The binder covered a largely hydrophobic surface of phycocyanobilin:ferredoxin oxidoreductase, formed by a face of β-strands, the loops at its edge and a neighboring group of helices. The starting design was a 69-residue helical minibinder. All structures and binding outcomes described here were computed, with no experimental measurement behind them.

Target sequence: MFAKSFPLNPFLESVADRIRERVKGLTGVESLELAPDLKNIYGKTDGEDFFIFNELHQSRGFRKLHIETAVFEPSLEILHVVFFPDPAFDLPIFGVDLIAVPQGISAAIVDLSPVRDKLPRTIENQLAQIEIPSFEKVRKLPDWGDIFSSHVQFITPIGAEENGFFLDLVDKFLTILIDYSESIEPDLDDSPFTIERIEGQMYYCLQQKQNDKTRNVLAKAFSPNWANQYIEMVLFDMPVHTKNLDN

Starting binder: SSFFAELFANGYGFPFAPPLLVLVVKFFNESGNGKMDEEDKKLIREMFQAETFDEALDVFEKLVDYRRQ

Here is the predicted structure of the unmutated complex.
Amino acid sequence: MFAKSFPLNPFLESVADRIRERVKGLTGVESLELAPDLKNIYGKTDGEDFFIFNELHQSRGFRKLHIETAVFEPSLEILHVVFFPDPAFDLPIFGVDLIAVPQGISAAIVDLSPVRDKLPRTIENQLAQIEIPSFEKVRKLPDWGDIFSSHVQFITPIGAEENGFFLDLVDKFLTILIDYSESIEPDLDDSPFTIERIEGQMYYCLQQKQNDKTRNVLAKAFSPNWANQYIEMVLFDMPVHTKNLDN
Amino acid sequence: SSFFAELFANGYGFPFAPPLLVLVVKFFNESGNGKMDEEDKKLIREMFQAETFDEALDVFEKLVDYRRQ
């Protein structure tokens, strides 16, 4: 068993632990195998020590549950969480990012992002019922922000009280997602709905179109073994159906 | 201020900014922990501003080529 080289900001750790607890309770949850040098990535770059820890799981309804923590001493800590749904299920993408700098939490975002155009109706209705705290600093979404739902919360929390409000939002978004996932059954693999969700996640198309190019680029930079494992971990699970400014 | 903190200050590419960060830190760490010059930083900023992962990888290839001159 290894130990972290640097402590994570207590608030980021609280959010990560809450999400880990919910993942452990998922129906059919199991860990996905990671190569050791993808699970723990550490070193020194531009004068800063860094440590990155990756966790992958899968479960009923979720083809990949990714939790990543990163520390760049002394300047930056990141919690990055993305749950990718099984395209046979009518489920959105769950995302949480927290960015901490020495002055405090600089950015916090939580969303249930639609795979195509719309959230499932039940999820939309339940998100609309959440009583949103009046955060002092609401952040403007970047140009690629149209991938998020209309319920996205992107803020800079001020103090422990607003940190607590944000954690409560993360819990509420997770509860809505998990309860809905347990209430629905999958479509058939060849259903038009399943195919549409695959296209929305770009899961198989990215694999088919980009593997040779990506492999060649990464082979310039890295060992062949690491490059192949990174392709399997990252590129199978990167939904290229992110913002396209041509839309 | 930290270059890495700068990359995330005004926008991060959820969901692909963390995979891009992994590429960058792994590459420079394996290159003997070399310091980043201004061209390195310019290219990395371009990676993080890209609209798609493929565009970011094109820029990463330029970074690799630049470092091997």

In the starting model, binder helix 2 lay between the target's strands and its helical residues F222, W226 and Y230. Helix 1 covered target F72, L76 and I99, while helix 4 formed salt bridges with target K213 and K220. Each step mutated the running best, initially the starting design.

In step 1, F4S+F8L+L21Y left predicted binding about as it was. Binder S4 gave up the phenyl ring's contacts with target T45, D46 and F72 but hydrogen-bonded to E48. L8 kept target L76 and traded I78 and I99 for V101, while Y21 reached further across the strands and hydrogen-bonded to target E68. The pose shifted, and gains may have offset losses. The mutations were not kept.

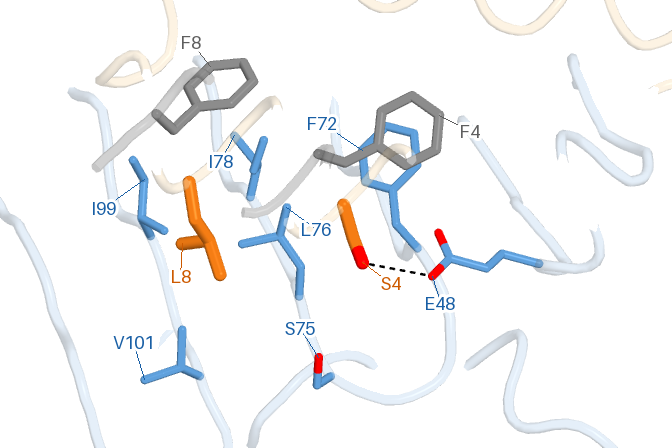
F4S and F8L near target E48, F72, L76 and I99, with old side chains in gray, new ones in orange and target residues in blue. Only one of the repeated predictions is pictured each time, with dashes for its possible hydrogen bonds; a bond that most other predictions lack is treated as absent in the text.

When E30D was applied in step 2, modelled binding persisted essentially unchanged, and the starting design stayed. This helix 2 residue only grazed target A221 and F222 as glutamate, and F222 as aspartate, so shortening it presumably cost little.

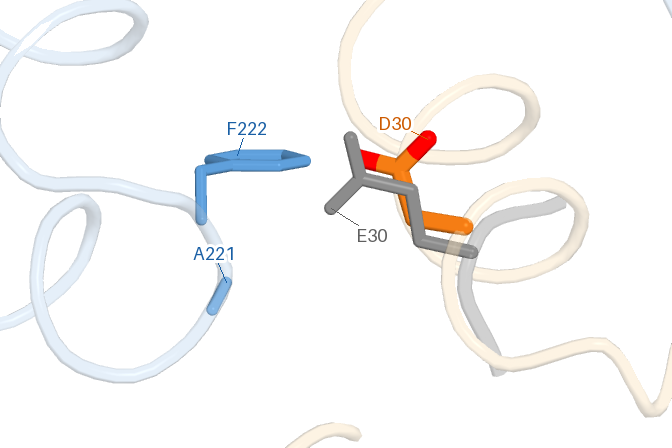
E30D beside target A221 and F222.

Swapping in P15L+A17P+E30D+R68N at step 3 gave a binder predicted to be about equally good. Loop residue L15 settled against target I109, P142, W144 and F154, and P17, at the start of helix 2, engaged target H80, V82 and F84, where alanine had made no lasting contact. In helix 4, N68 lost the arginine's hydrogen bond to the target K220 backbone. The added hydrophobic contacts brought no net benefit, and the set was dropped.

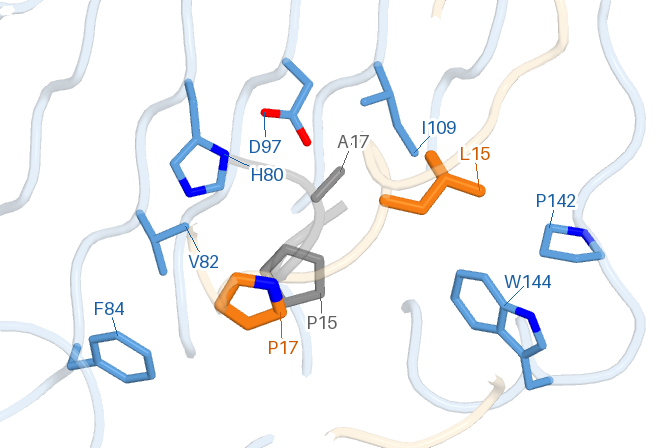
P15L and A17P near target H80, V82, F84 and W144, with the old binder superposed on the new pose.

With F8Y made in step 4, binding was expected to be comparable, and the mutation was not retained. Either ring on helix 1 rested against target L76, I78 and I99, suggesting that a hydroxyl had little to offer this nonpolar patch.

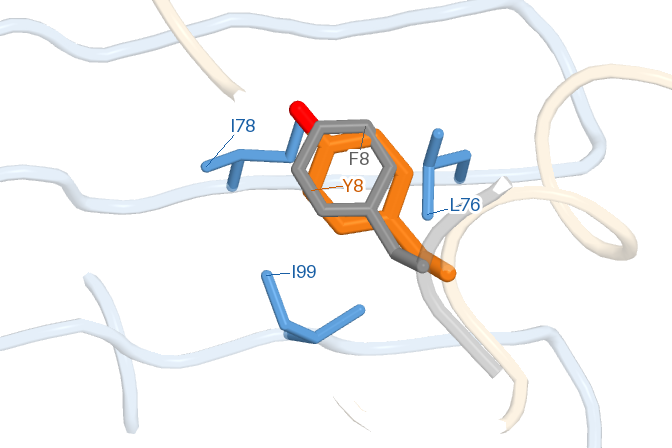
F8Y with target L76, I78 and I99.

Step 5 introduced V25A; relative to the running best, predicted binding improved. Alanine, in the middle of helix 2, touched target F50 and F72 just as valine had, and binder G34 gained a backbone hydrogen bond with target D46. The smaller side chain may have let the helix sit more comfortably against these rings, and alanine also favors helices more than β-branched valine does. V25A was carried forward.

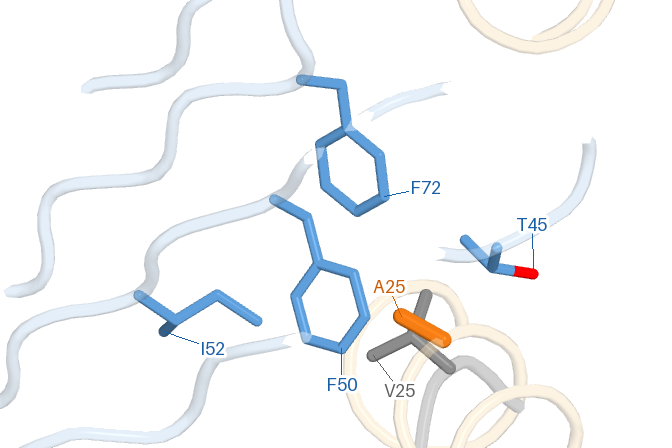
V25A among target T45, F50, I52 and F72.

Next to the new running best, the G13I+P15L+P19V variant of step 6 was predicted to bind about equally well. In the binder loop, I13 reached target I99, and L15 exchanged target W144 for F148. V19 in helix 2 met target L235 as proline had. Extra hydrophobic bulk in this region again made no clear difference, and it was not adopted.

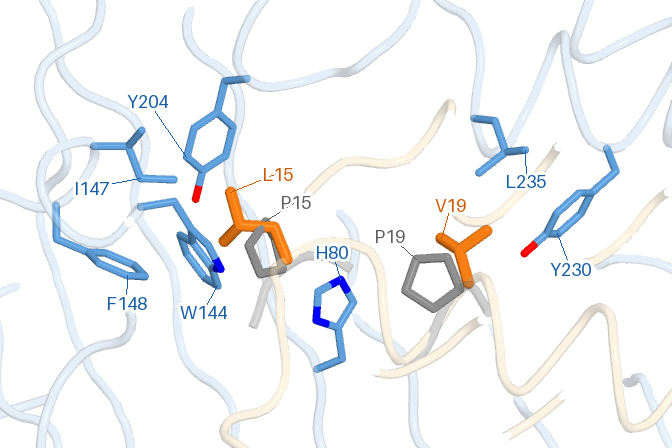
P15L and P19V near target W144, I147, F148, Y204 and L235.

In step 7, F53E+F60L+R68W probably weakened computed binding, and the set was discarded. All three lay in helix 4. E53 lost target L235 and placed a charge beside the nonpolar L206 and F236. L60 kept target V217 but no longer reached A221 or F222, and W68 lacked the hydrogen bond to the target K220 backbone. The salt bridge from binder D65 to K220 also disappeared. Any of these losses could have contributed.

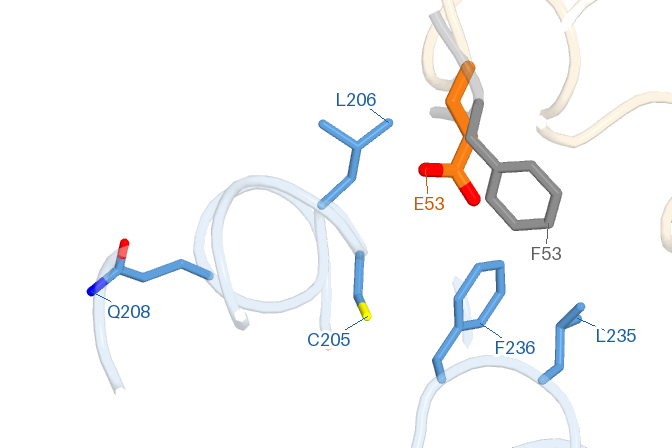
F53E with target L206, Q208, L235 and F236.

When G11N+V22T+M36F was applied in step 8, predicted binding strengthened, and the variant became the running best. The contacts did not explain the gain. Loop residue N11 had no stable partner, T22 in helix 2 lay against target I52 and Y230 like the valine before it, and loop residue F36 preserved methionine's packing and backbone hydrogen bond with target D46. This step alone could not apportion the credit.

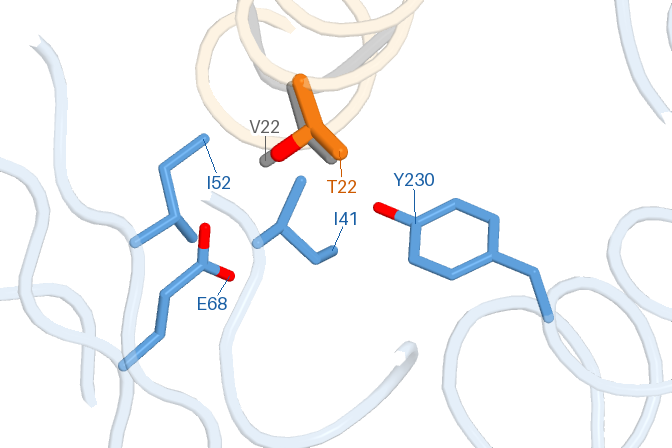
V22T among target I41, I52, E68 and Y230.

Swapping in T22V+E30D+F36M+R68N at step 9 left a weaker binder in the prediction, and the running best stood. The reversions at binder positions 22 and 36 kept the same target partners, while N68 lost hydrogen bonds to the backbone of target K220 and A221. Because E30D and R68N had been tolerated within step 3, the reversions were the likelier cause.

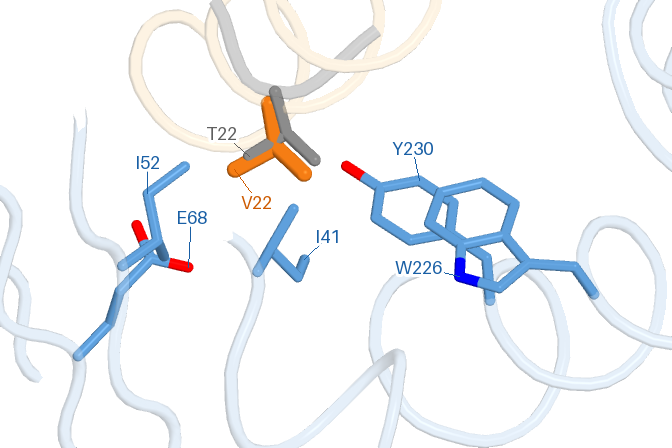
T22V among target I41, I52, W226 and Y230.

With F16L+N29Q+F53T made in step 10, binding was expected to be poorer, so the set was rejected. Q29 in helix 2 still touched target G43 and F50 but lost the hydrogen bond to the K44 backbone, perhaps because its amide extended too far. T53 exchanged the ring's contacts with target Q208, L235 and F236 for L206, which loop residue L16 also reached. The effects of the two losses could not be separated.

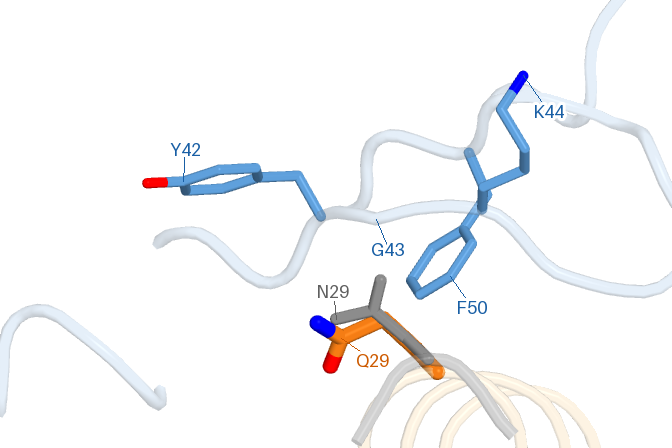
N29Q beside target Y42, G43, K44 and F50.

Step 11 introduced F14I; relative to the running best, modelled binding improved slightly, and the mutation was kept. Both side chains at this loop position merely brushed target W144. Elsewhere, binder A25 gained contact with target T45, while F8 and F53 lost target I78 and Q208, respectively. No clear cause for the small gain emerged.

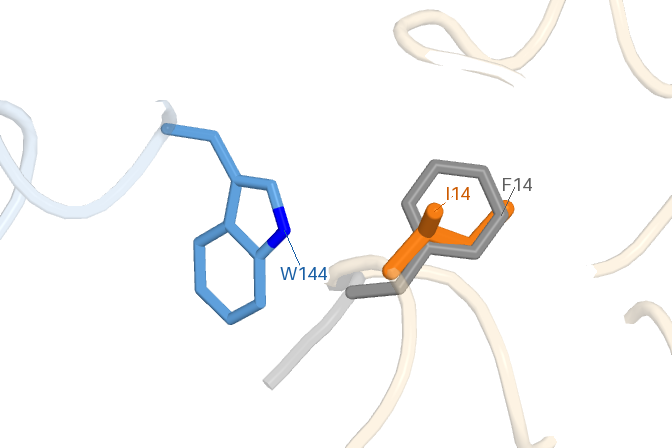
F14I beside target W144.

Next to the running best, the P15L+A25T+K26W+T52P variant of step 12 was predicted to bind far worse and was set aside. T25 restored β-branching where alanine had outperformed valine, adding target F72 to its contacts with T45 and F50. W26 kept the lysine's target partners I41, F222 and W226 and also reached F50. In the loops, L15 moved from target W144 to F148, and P52 scarcely met Q208. Enlarging adjacent helix 2 residues plausibly crowded the interface, although neither mutation was tested alone.

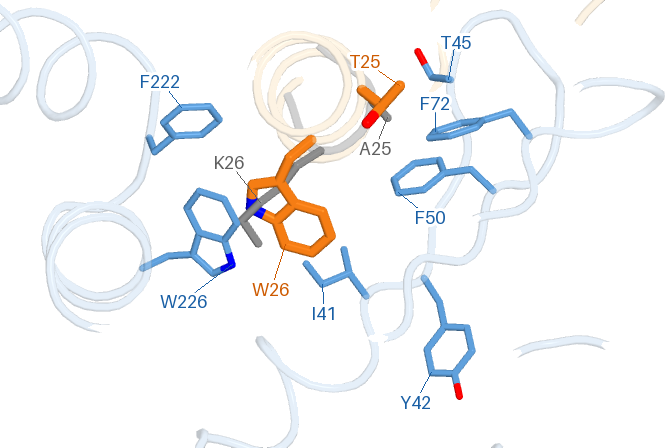
K26W and A25T among target I41, T45, F50, F72, F222 and W226.

In step 13, F36M alone weakened predicted binding, so phenylalanine stayed. Both residues lay against target D46 and hydrogen-bonded to it through the backbone, leaving the difference unexplained by contacts, though the stiffer ring may have steadied the binder loop. The result suggested that position 36 had contributed to the outcomes of steps 8 and 9.

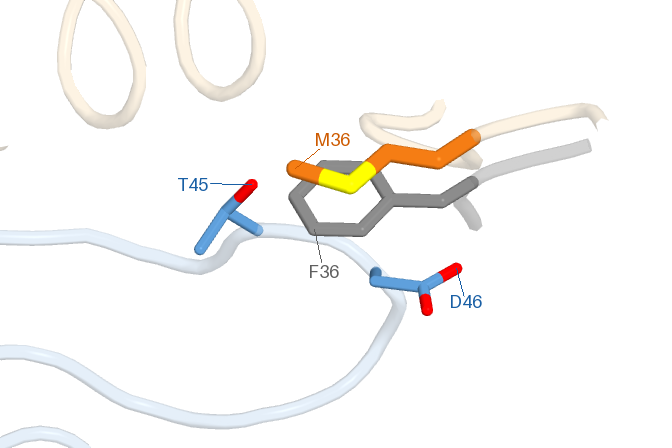
F36M beside target T45 and D46.

When F8M+E30D+G34P+V64I was applied in step 14, computed binding strengthened slightly, and the set was kept. M8 retained target L76 and I99, D30 remained peripheral, and I64 in helix 4 touched target A221 as well as K220. P34 hardly met target D46, but its neighbor K35 gained contact there, possibly because proline restrained the loop. No single mutation could be credited.

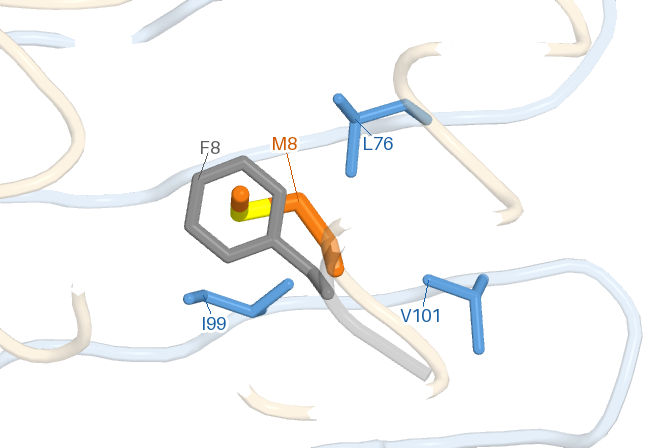
F8M with target L76, I99 and V101.

This variant was the best overall. It carried F8M+G11N+F14I+V22T+A25 in place of V25+E30D+G34P+M36F+V64I and was predicted to bind far better than the starting design, with a confidently modelled interface.

Final binder: SSFFAELMANNYGIPFAPPLLTLVAKFFNDSGNPKFDEEDKKLIREMFQAETFDEALDVFEKLIDYRRQ

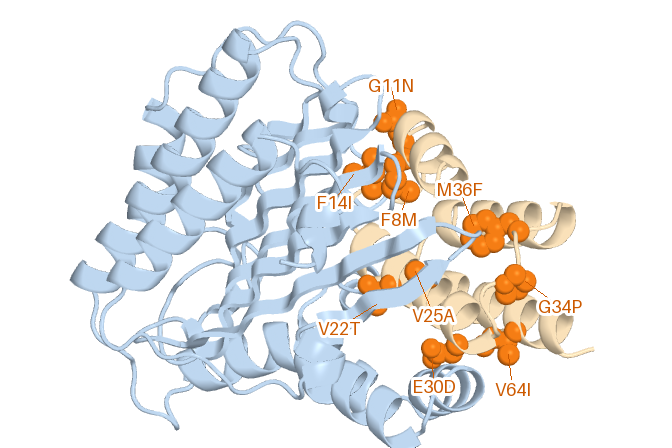
The final complex, with the target in pale blue, the binder in pale orange and side chains that differ from the start as orange spheres.

Overall, the predictions favored a closely fitting helix 2. That meant a small alanine at binder position 25 against target F50 and F72, flanked by T22 at target I52 and Y230, hydrophobic L23 and F27 at target F222, and N29 bonded to the target K44 backbone. In the loops, single mutations supported phenylalanine over methionine at position 36 and, slightly, isoleucine over phenylalanine at 14. Position 8 accepted several largely nonpolar side chains against target L76. The best helix 4 combined aromatic F53 and F60 with acidic D58, E61 and D65 facing target K213 and K220.

The predictions argued against β-branching at binder position 25. Less certainly, because these changes came in combinations, they also disfavored a bulky ring at 26, a longer amide at 29 and polar residues at 53. Added hydrophobic contact around binder positions 13 to 19 brought no predicted advantage.